Reading the Interface of a Three-Helix Minibinder on a DUF4242 Domain

A methionine from a β-strand, with a glycine before it and a tyrosine after it, sits at the heart of this binding site, offering a flexible, greasy surface. It belongs to a DUF4242 domain-containing protein from Thermomonosporaceae. The binder is a 72-residue minibinder of three helices.

Target sequence: MLPPTTVYLAICLPPGTMPGGLAEIQLAIADAARKVTEAGHPVRYLNGMYMPAQTRLLCVFAAESEEAAHATVDLVRLPYVQMRAITDQWDQGPAPAD
Starting binder sequence: MDKKVKKLAKKMYKKLLKAAKGSPPGSSQRILLIKLIKLFKILEKMFKDNPEGMKKMIKMFEKILKKVKKDN

Here is the predicted structure of the unmutated complex.
Amino acid sequence: MLPPTTVYLAICLPPGTMPGGLAEIQLAIADAARKVTEAGHPVRYLNGMYMPAQTRLLCVFAAESEEAAHATVDLVRLPYVQMRAITDQWDQGPAPAD
Amino acid sequence: MDKKVKKLAKKMYKKLLKAAKGSPPGSSQRILLIKLIKLFKILEKMFKDNPEGMKKMIKMFEKILKKVKKDN
Repeated sequence: MLPPTTVYLAICLPPGTMPGGLAEIQLAIADAARKVTEAGHPVRYLNGMYMPAQTRLLCVFAAESEEAAHATVDLVRLPYVQMRAITDQWDQGPAPAD
Repeated sequence: MDKKVKKLAKKMYKKLLKAAKGSPPGSSQRILLIKLIKLFKILEKMFKDNPEGMKKMIKMFEKILKKVKKDN
């Protein structure tokens, strides 16, 4: 099994009612990543940051697949707005409407 | 934007480049660092008018780089 080489950016909503703060959330994400990896789907939580004006938590993963990053976020039950792979062709944009 | 914050962003970018160039060609670490450099550029653009966000993003990447260099 090869180490994960694809980077995923997850833009998440922080829990509105969680009293434990951001540090606790990040520890939970790292723990979930470890569990998904142990289940056979390599994913690492690298780090993240909170954007208070936008009420958004940015999470950076190295993962074998988008599914591994999704599984990690699902385990911690964080709603996410967007999950994007960082690829060599970042300039794709949305398809033309035609 | 604050000149000091722009200088810090440039320094972080150079650190990421140096780490990628110091990694073996074709290695998983080098491939990952190249992708992280692309992410850094995307986020740098996102925070171009937000010095507080830029500082947080730089600190986030400092820790990411330490994790990647530590590699288990």

That methionine is the target's M49. In the starting model, F47, K56, M57 and M60 of the binder all pack against it. Helix 2 of the binder also covers the target's T5, V7, L9, V60 and I86, while helix 3 follows the strand from Y45 to Y50. Helix 1 makes no steady contact with the target. All the structures here, and every effect on binding, are computed predictions judged at the interface, not laboratory measurements.

1. The first design carries two substitutions in helix 2 of the binder, K38→R and I42→E. Together they are expected to leave affinity about where it was, so the starting design remains the running best. K38 forms a salt bridge with the target's D88 and a side-chain hydrogen bond to its backbone. R38 keeps the salt bridge and bonds to the backbone of T87 instead. I42 only grazes I86, whereas E42 forms a salt bridge with R84. Both new side chains find partners of opposite charge, which may be why nothing is lost.

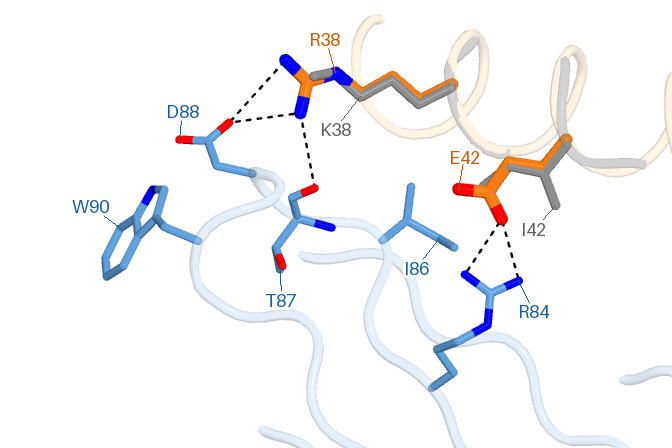
K38→R and I42→E beside the target's R84, I86, T87, D88 and W90, with old side chains in gray, new ones in orange and target residues in blue. The close-ups each come from a single predicted structure, whose polar contacts are dashed; the description keeps to bonds found in a majority of the models.

2. Next come L36→I in helix 2 and K67→D in helix 3. Predicted binding again holds level, and the running best is unchanged. L36 packs against the target's V7 and L46, but I36 touches them only lightly. The side chain of K67 hydrogen-bonds to the backbone of Y45 and L46. D67 gives that up, and its own backbone bonds to R44 instead. Binder residues I31 and L32 also lose their packing on T5. These losses would suggest a weaker interface, so the contacts do not explain the level result.

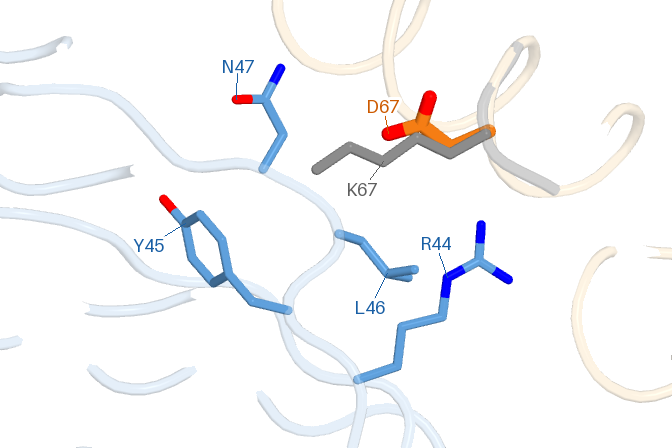
K67→D beside the target's R44, Y45, L46 and N47.

3. This design pairs L32→M in helix 2 with V68→A in helix 3. The pair is predicted to impair binding, and the running best stays in place. L32 packs on the target's T5 and A62. M32 has only loose contact with those two, V7 and R44. Position 68 has no steady contact with the target before or after. Elsewhere, K56 loses its hydrogen bond to the backbone of Y50. The poorer packing at 32 may contribute, but the two substitutions are not separated.

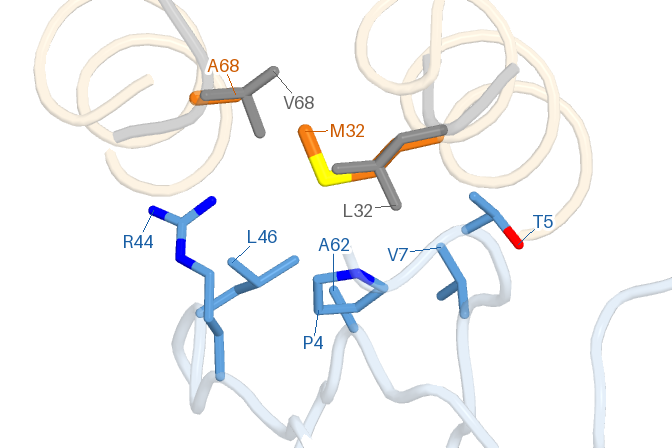
L32→M and V68→A, with the target's P4, T5, V7, R44, L46 and A62.

4. A single substitution follows in the middle of helix 2: L39→I. The modelled interface deteriorates sharply, and the design is set aside. L39 packs on the target's L9, V60 and I86. I39 keeps I86 and reaches V7, but loses L9 and V60. L43 gains contact with L58, while L32 loses A62 and K56 loses its bond to the backbone of Y50. Isoleucine is as greasy as leucine, so the likelier problem is its shape, which branches closer to the backbone.

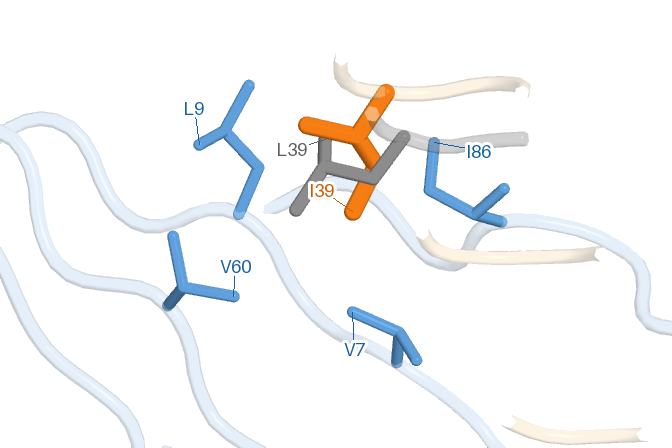
L39→I among the target's V7, L9, V60 and I86.

5. Attention moves to helix 1 of the binder with K3→P. Affinity is expected to stay essentially the same, and the running best is kept. Neither K3 nor P3 has a steady contact with the target. That distance from the interface probably accounts for the flat result.

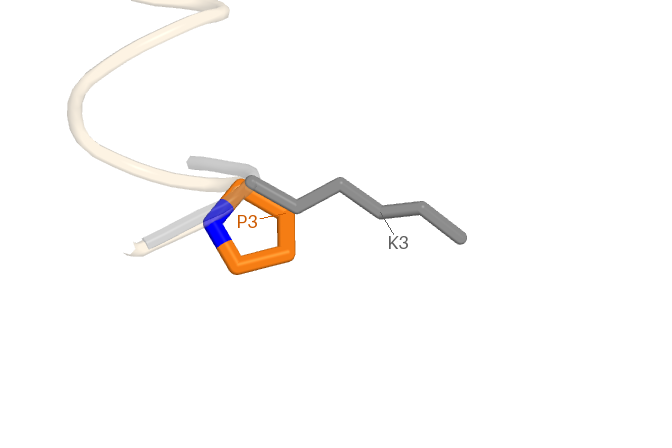
K3→P in helix 1, with no target residue close enough to be drawn.

6. K10→R lies in the same helix and preserves the positive charge. No real change in binding is predicted, so the running best carries on. The side chain at position 10 does not settle against the target in either form, and exchanging one basic residue for another there appears to matter little.

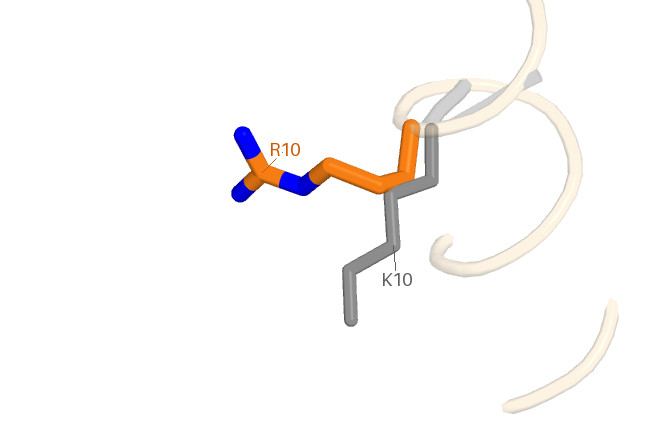
K10→R in helix 1, again with no target residue close enough to be drawn.

7. Helix 3 now takes two substitutions, K56→M and I64→W. Together they are expected to reduce affinity severely, and the running best is retained. K56 packs on the target's M49 and hydrogen-bonds through its side chain to the backbone of Y50. I64 packs on L46, N47 and V60. The new model does not place the binder reliably, so its contacts cannot be read. Methionine cannot replace lysine's hydrogen bond, and tryptophan is much bulkier than isoleucine. Either change could be responsible.

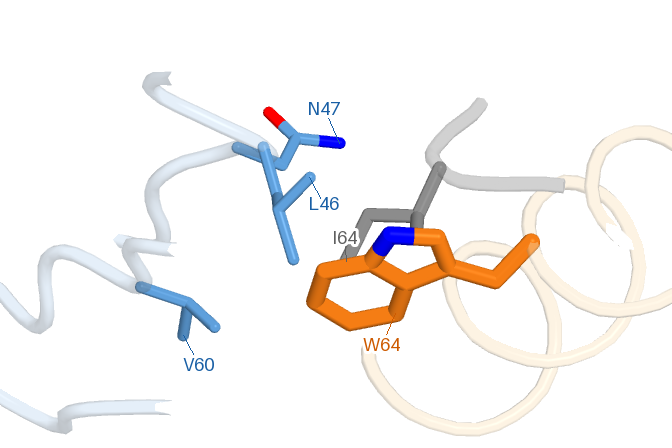
I64→W beside the target's L46, N47 and V60.

8. L36→N in helix 2 is combined with V68→T in helix 3. Binding is predicted to be badly impaired, and the running best does not change. L36 packs on the target's V7 and L46, while V68 has no steady target contact. Here too the binder's placement is too uncertain for the new contacts to be trusted. A polar asparagine suits the greasy surroundings of position 36 poorly, which may explain part of the loss, though V68→T was changed alongside it.

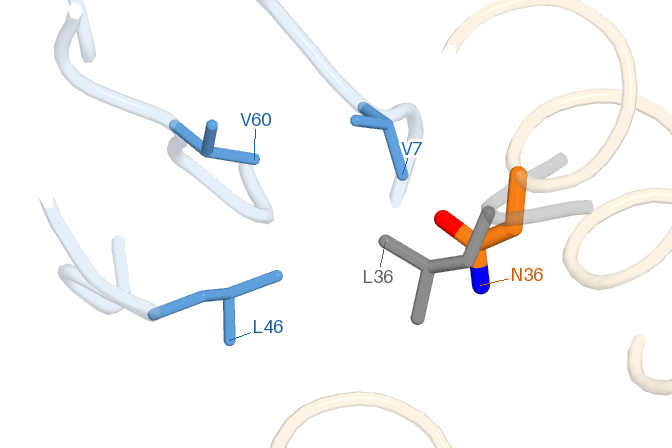
L36→N facing the target's V7, L46 and V60.

9. Position 39 is revisited with L39→V. The modelled interface deteriorates, though less than with isoleucine, and the running best stands. V39 keeps the contacts that L39 makes with the target's L9 and I86 but loses V60. As with isoleucine, L43 gains L58, L32 loses A62, and K56 loses its bond to the backbone of Y50. Valine is shorter than leucine and also branches close to the backbone, so it may be unable to fill the same space.

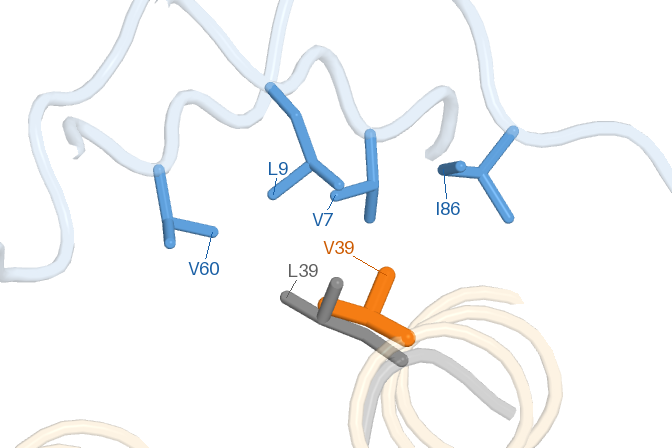
L39→V among the target's V7, L9, V60 and I86.

10. One helical turn earlier, K35→Q replaces a charged side chain with a neutral polar one. Affinity is expected to hold steady, leaving the running best as it was. K35 packs on the target's V7. Q35 does the same and adds a side-chain hydrogen bond to that residue's backbone. Meanwhile, L32 loses its packing on A62, and this may offset the new bond.

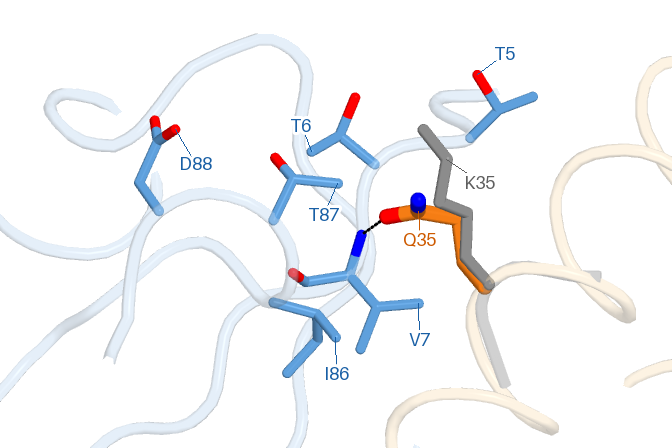
K35→Q near the target's T5, T6, V7, I86, T87 and D88.

11. M60→A trims a long side chain in helix 3. A large loss of binding is predicted, and the design is not carried forward. M60 packs on the target's N47, G48, M49 and V60, and its backbone hydrogen-bonds to N47. A60 keeps the backbone bond but packs only on M49. Around it, F47 and K56 lose M49, while L43 gains it. Alanine is probably too small to fill the space methionine occupied.

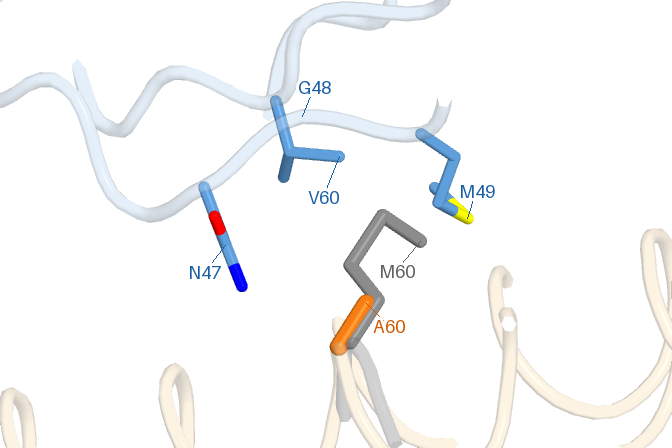
M60→A against the target's N47, G48, M49 and V60.

12. This design joins F47→R in helix 2 to I64→L in helix 3. The modelled interface deteriorates markedly, and the running best is kept. F47 packs on the target's M49 and M51, but R47 merely brushes M49. L64 likewise has only slight contact with L46, where I64 had packed on L46, N47 and V60. The whole binder shifts: I31 and L32 lose T5, L32 also loses A62, and I34 and M46 make new contacts. Placing a charge where an aromatic ring met two methionines is a plausible cause, but I64→L may share it.

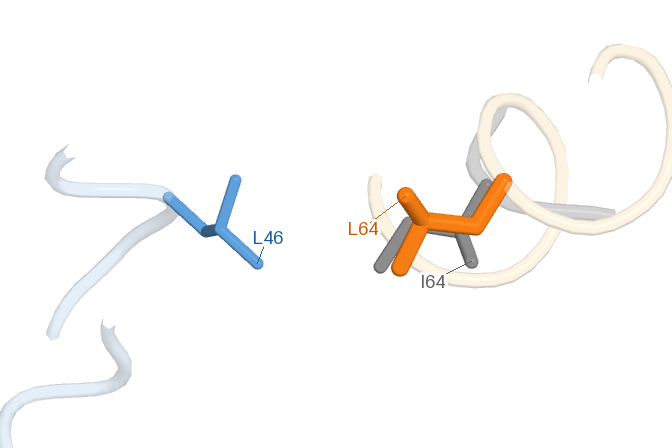
I64→L beside the target's L46, with the old binder laid onto the new pose.

13. K6→R in helix 1 is made together with G53→N in helix 3. The pair is predicted to improve binding and becomes the new running best. Position 6 has no steady target contact in either form. G53 only skims the target's M49, whereas N53 packs on M49 and M51 and forms a hydrogen bond with Q54. Asparagine supplies a polar side chain that glycine lacks, so position 53 is the likelier source of the gain, although neither substitution was tested alone.

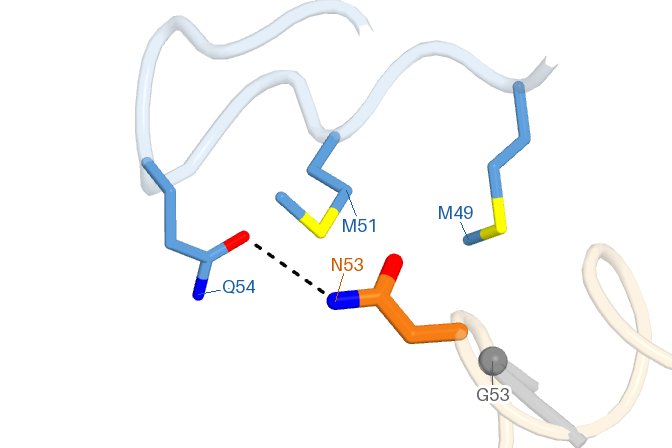
G53→N reaching the target's M49, M51 and Q54.

14. On this new background, K35→F is paired with I64→L. The two are expected to reduce affinity greatly, and the running best is unaffected. K35 packs on the target's V7, and I64 on L46, N47 and V60. The model gives no trustworthy placement, so the new contacts stay unknown. Phenylalanine cannot hydrogen-bond through its side chain to the polar backbone nearby, which may count against it, but the effect of I64→L is not separated.

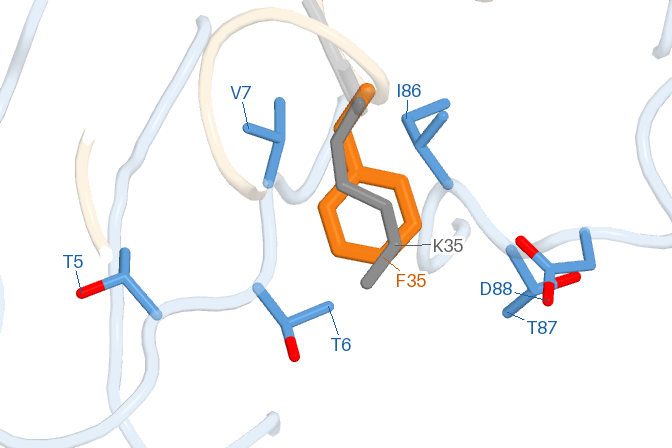
K35→F near the target's T5, T6, V7, I86, T87 and D88.

15. The same position now receives a small polar residue, K35→N, on its own. The modelled interface improves, and this design becomes the running best. N35 still packs on the target's V7, as K35 did, and its side chain adds a hydrogen bond to the backbone of T5. Nearby, I42 now packs on I86. Because this substitution stands alone, the predicted gain belongs to it. The added polar contact, made without losing V7, probably helps.

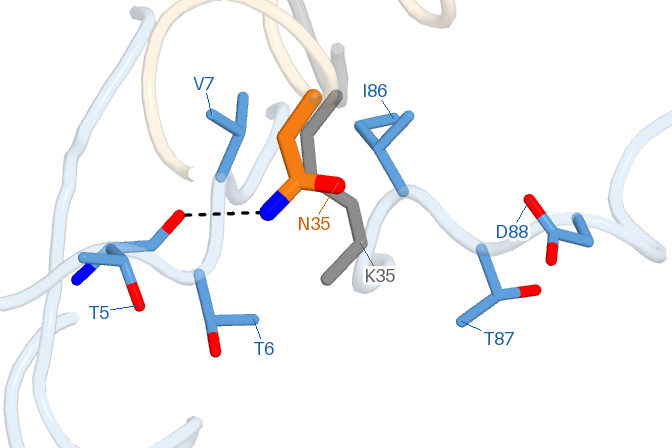
K35→N near the target's T5, T6, V7, I86, T87 and D88.

16. M60→Q tests a polar side chain of similar length at the centre of helix 3. Binding is predicted to suffer heavily, so the running best is retained. Q60 keeps the backbone bond to the target's N47, adds another hydrogen bond to that residue, and packs on N47 and M49. It loses G48 and V60. F47, N53 and K56 all lose M49, while L43 gains it and D71 packs on R44. The extra bond does not seem to repay the loss of a greasy side chain.

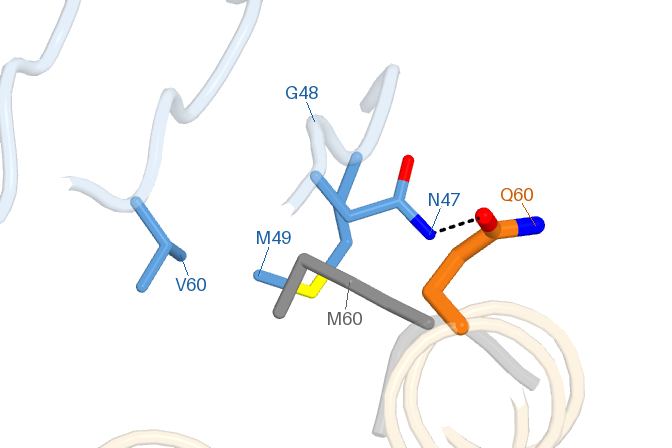
M60→Q against the target's N47, G48, M49 and V60.

17. I42→E returns in helix 2, this time with K63→N in helix 3. Affinity is expected to stay about level, and the running best is not replaced. I42 packs on the target's I86 and W90. E42 exchanges both for a salt bridge with R84. K63 just touches N47, while N63 packs on it, yet the backbone bond from M60 to N47 disappears. Gains and losses may roughly cancel.

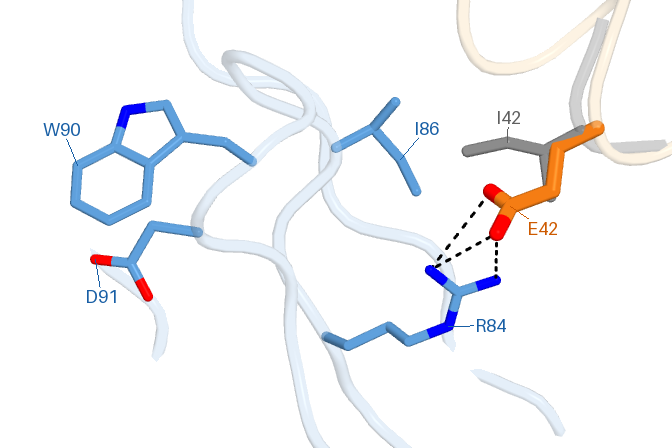
I42→E beside the target's R84, I86, W90 and D91.

The overall best is therefore the design that carries K6→R, G53→N and K35→N, and it is predicted to bind better than the starting design.

Final binder sequence: MDKKVRKLAKKMYKKLLKAAKGSPPGSSQRILLINLIKLFKILEKMFKDNPENMKKMIKMFEKILKKVKKDN

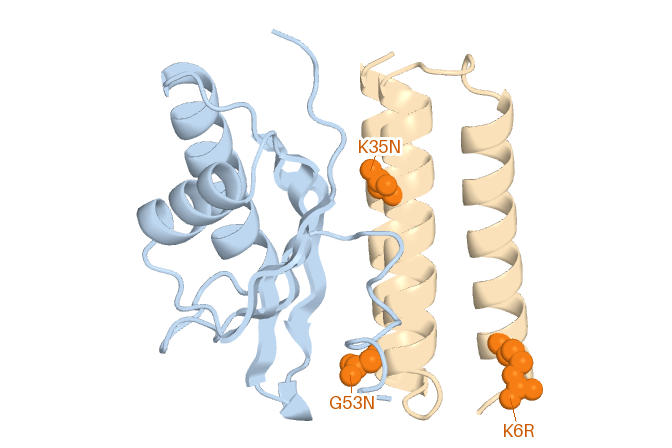
The whole final complex, with the target in pale blue, the binder in pale orange and the side chains that differ from the start as orange spheres.

What this target wants, as far as the predictions show, is a greasy core with well-placed polar contacts around it. Position 39 favors leucine, set against the target's L9, V60 and I86; isoleucine and valine both cost predicted affinity. Position 60 favors methionine, since neither small alanine nor polar glutamine replaces it. F47 appears valuable against M49 and M51, and I64 against L46, N47 and V60, but both were altered only in combinations. Position 36 tolerates isoleucine in one pair and fares badly with asparagine in another, which hints at a need for a greasy residue.

Position 35 favors a side chain that can pack on V7 and also bond to nearby backbone. Asparagine does best there, glutamine merely matches lysine, and phenylalanine fails in a pair. Asparagine at 53 looks helpful beside M49, M51 and Q54. Near the target's charged residues, position 38 accepts either basic residue facing D88, and position 42 accepts glutamate facing R84, without a predicted gain. The changes tried at positions 3 and 10 in helix 1, away from the target, matter little. The predictions advise most strongly against disturbing L39 or M60, and suggest caution about placing charge at 47 or bulk at 64.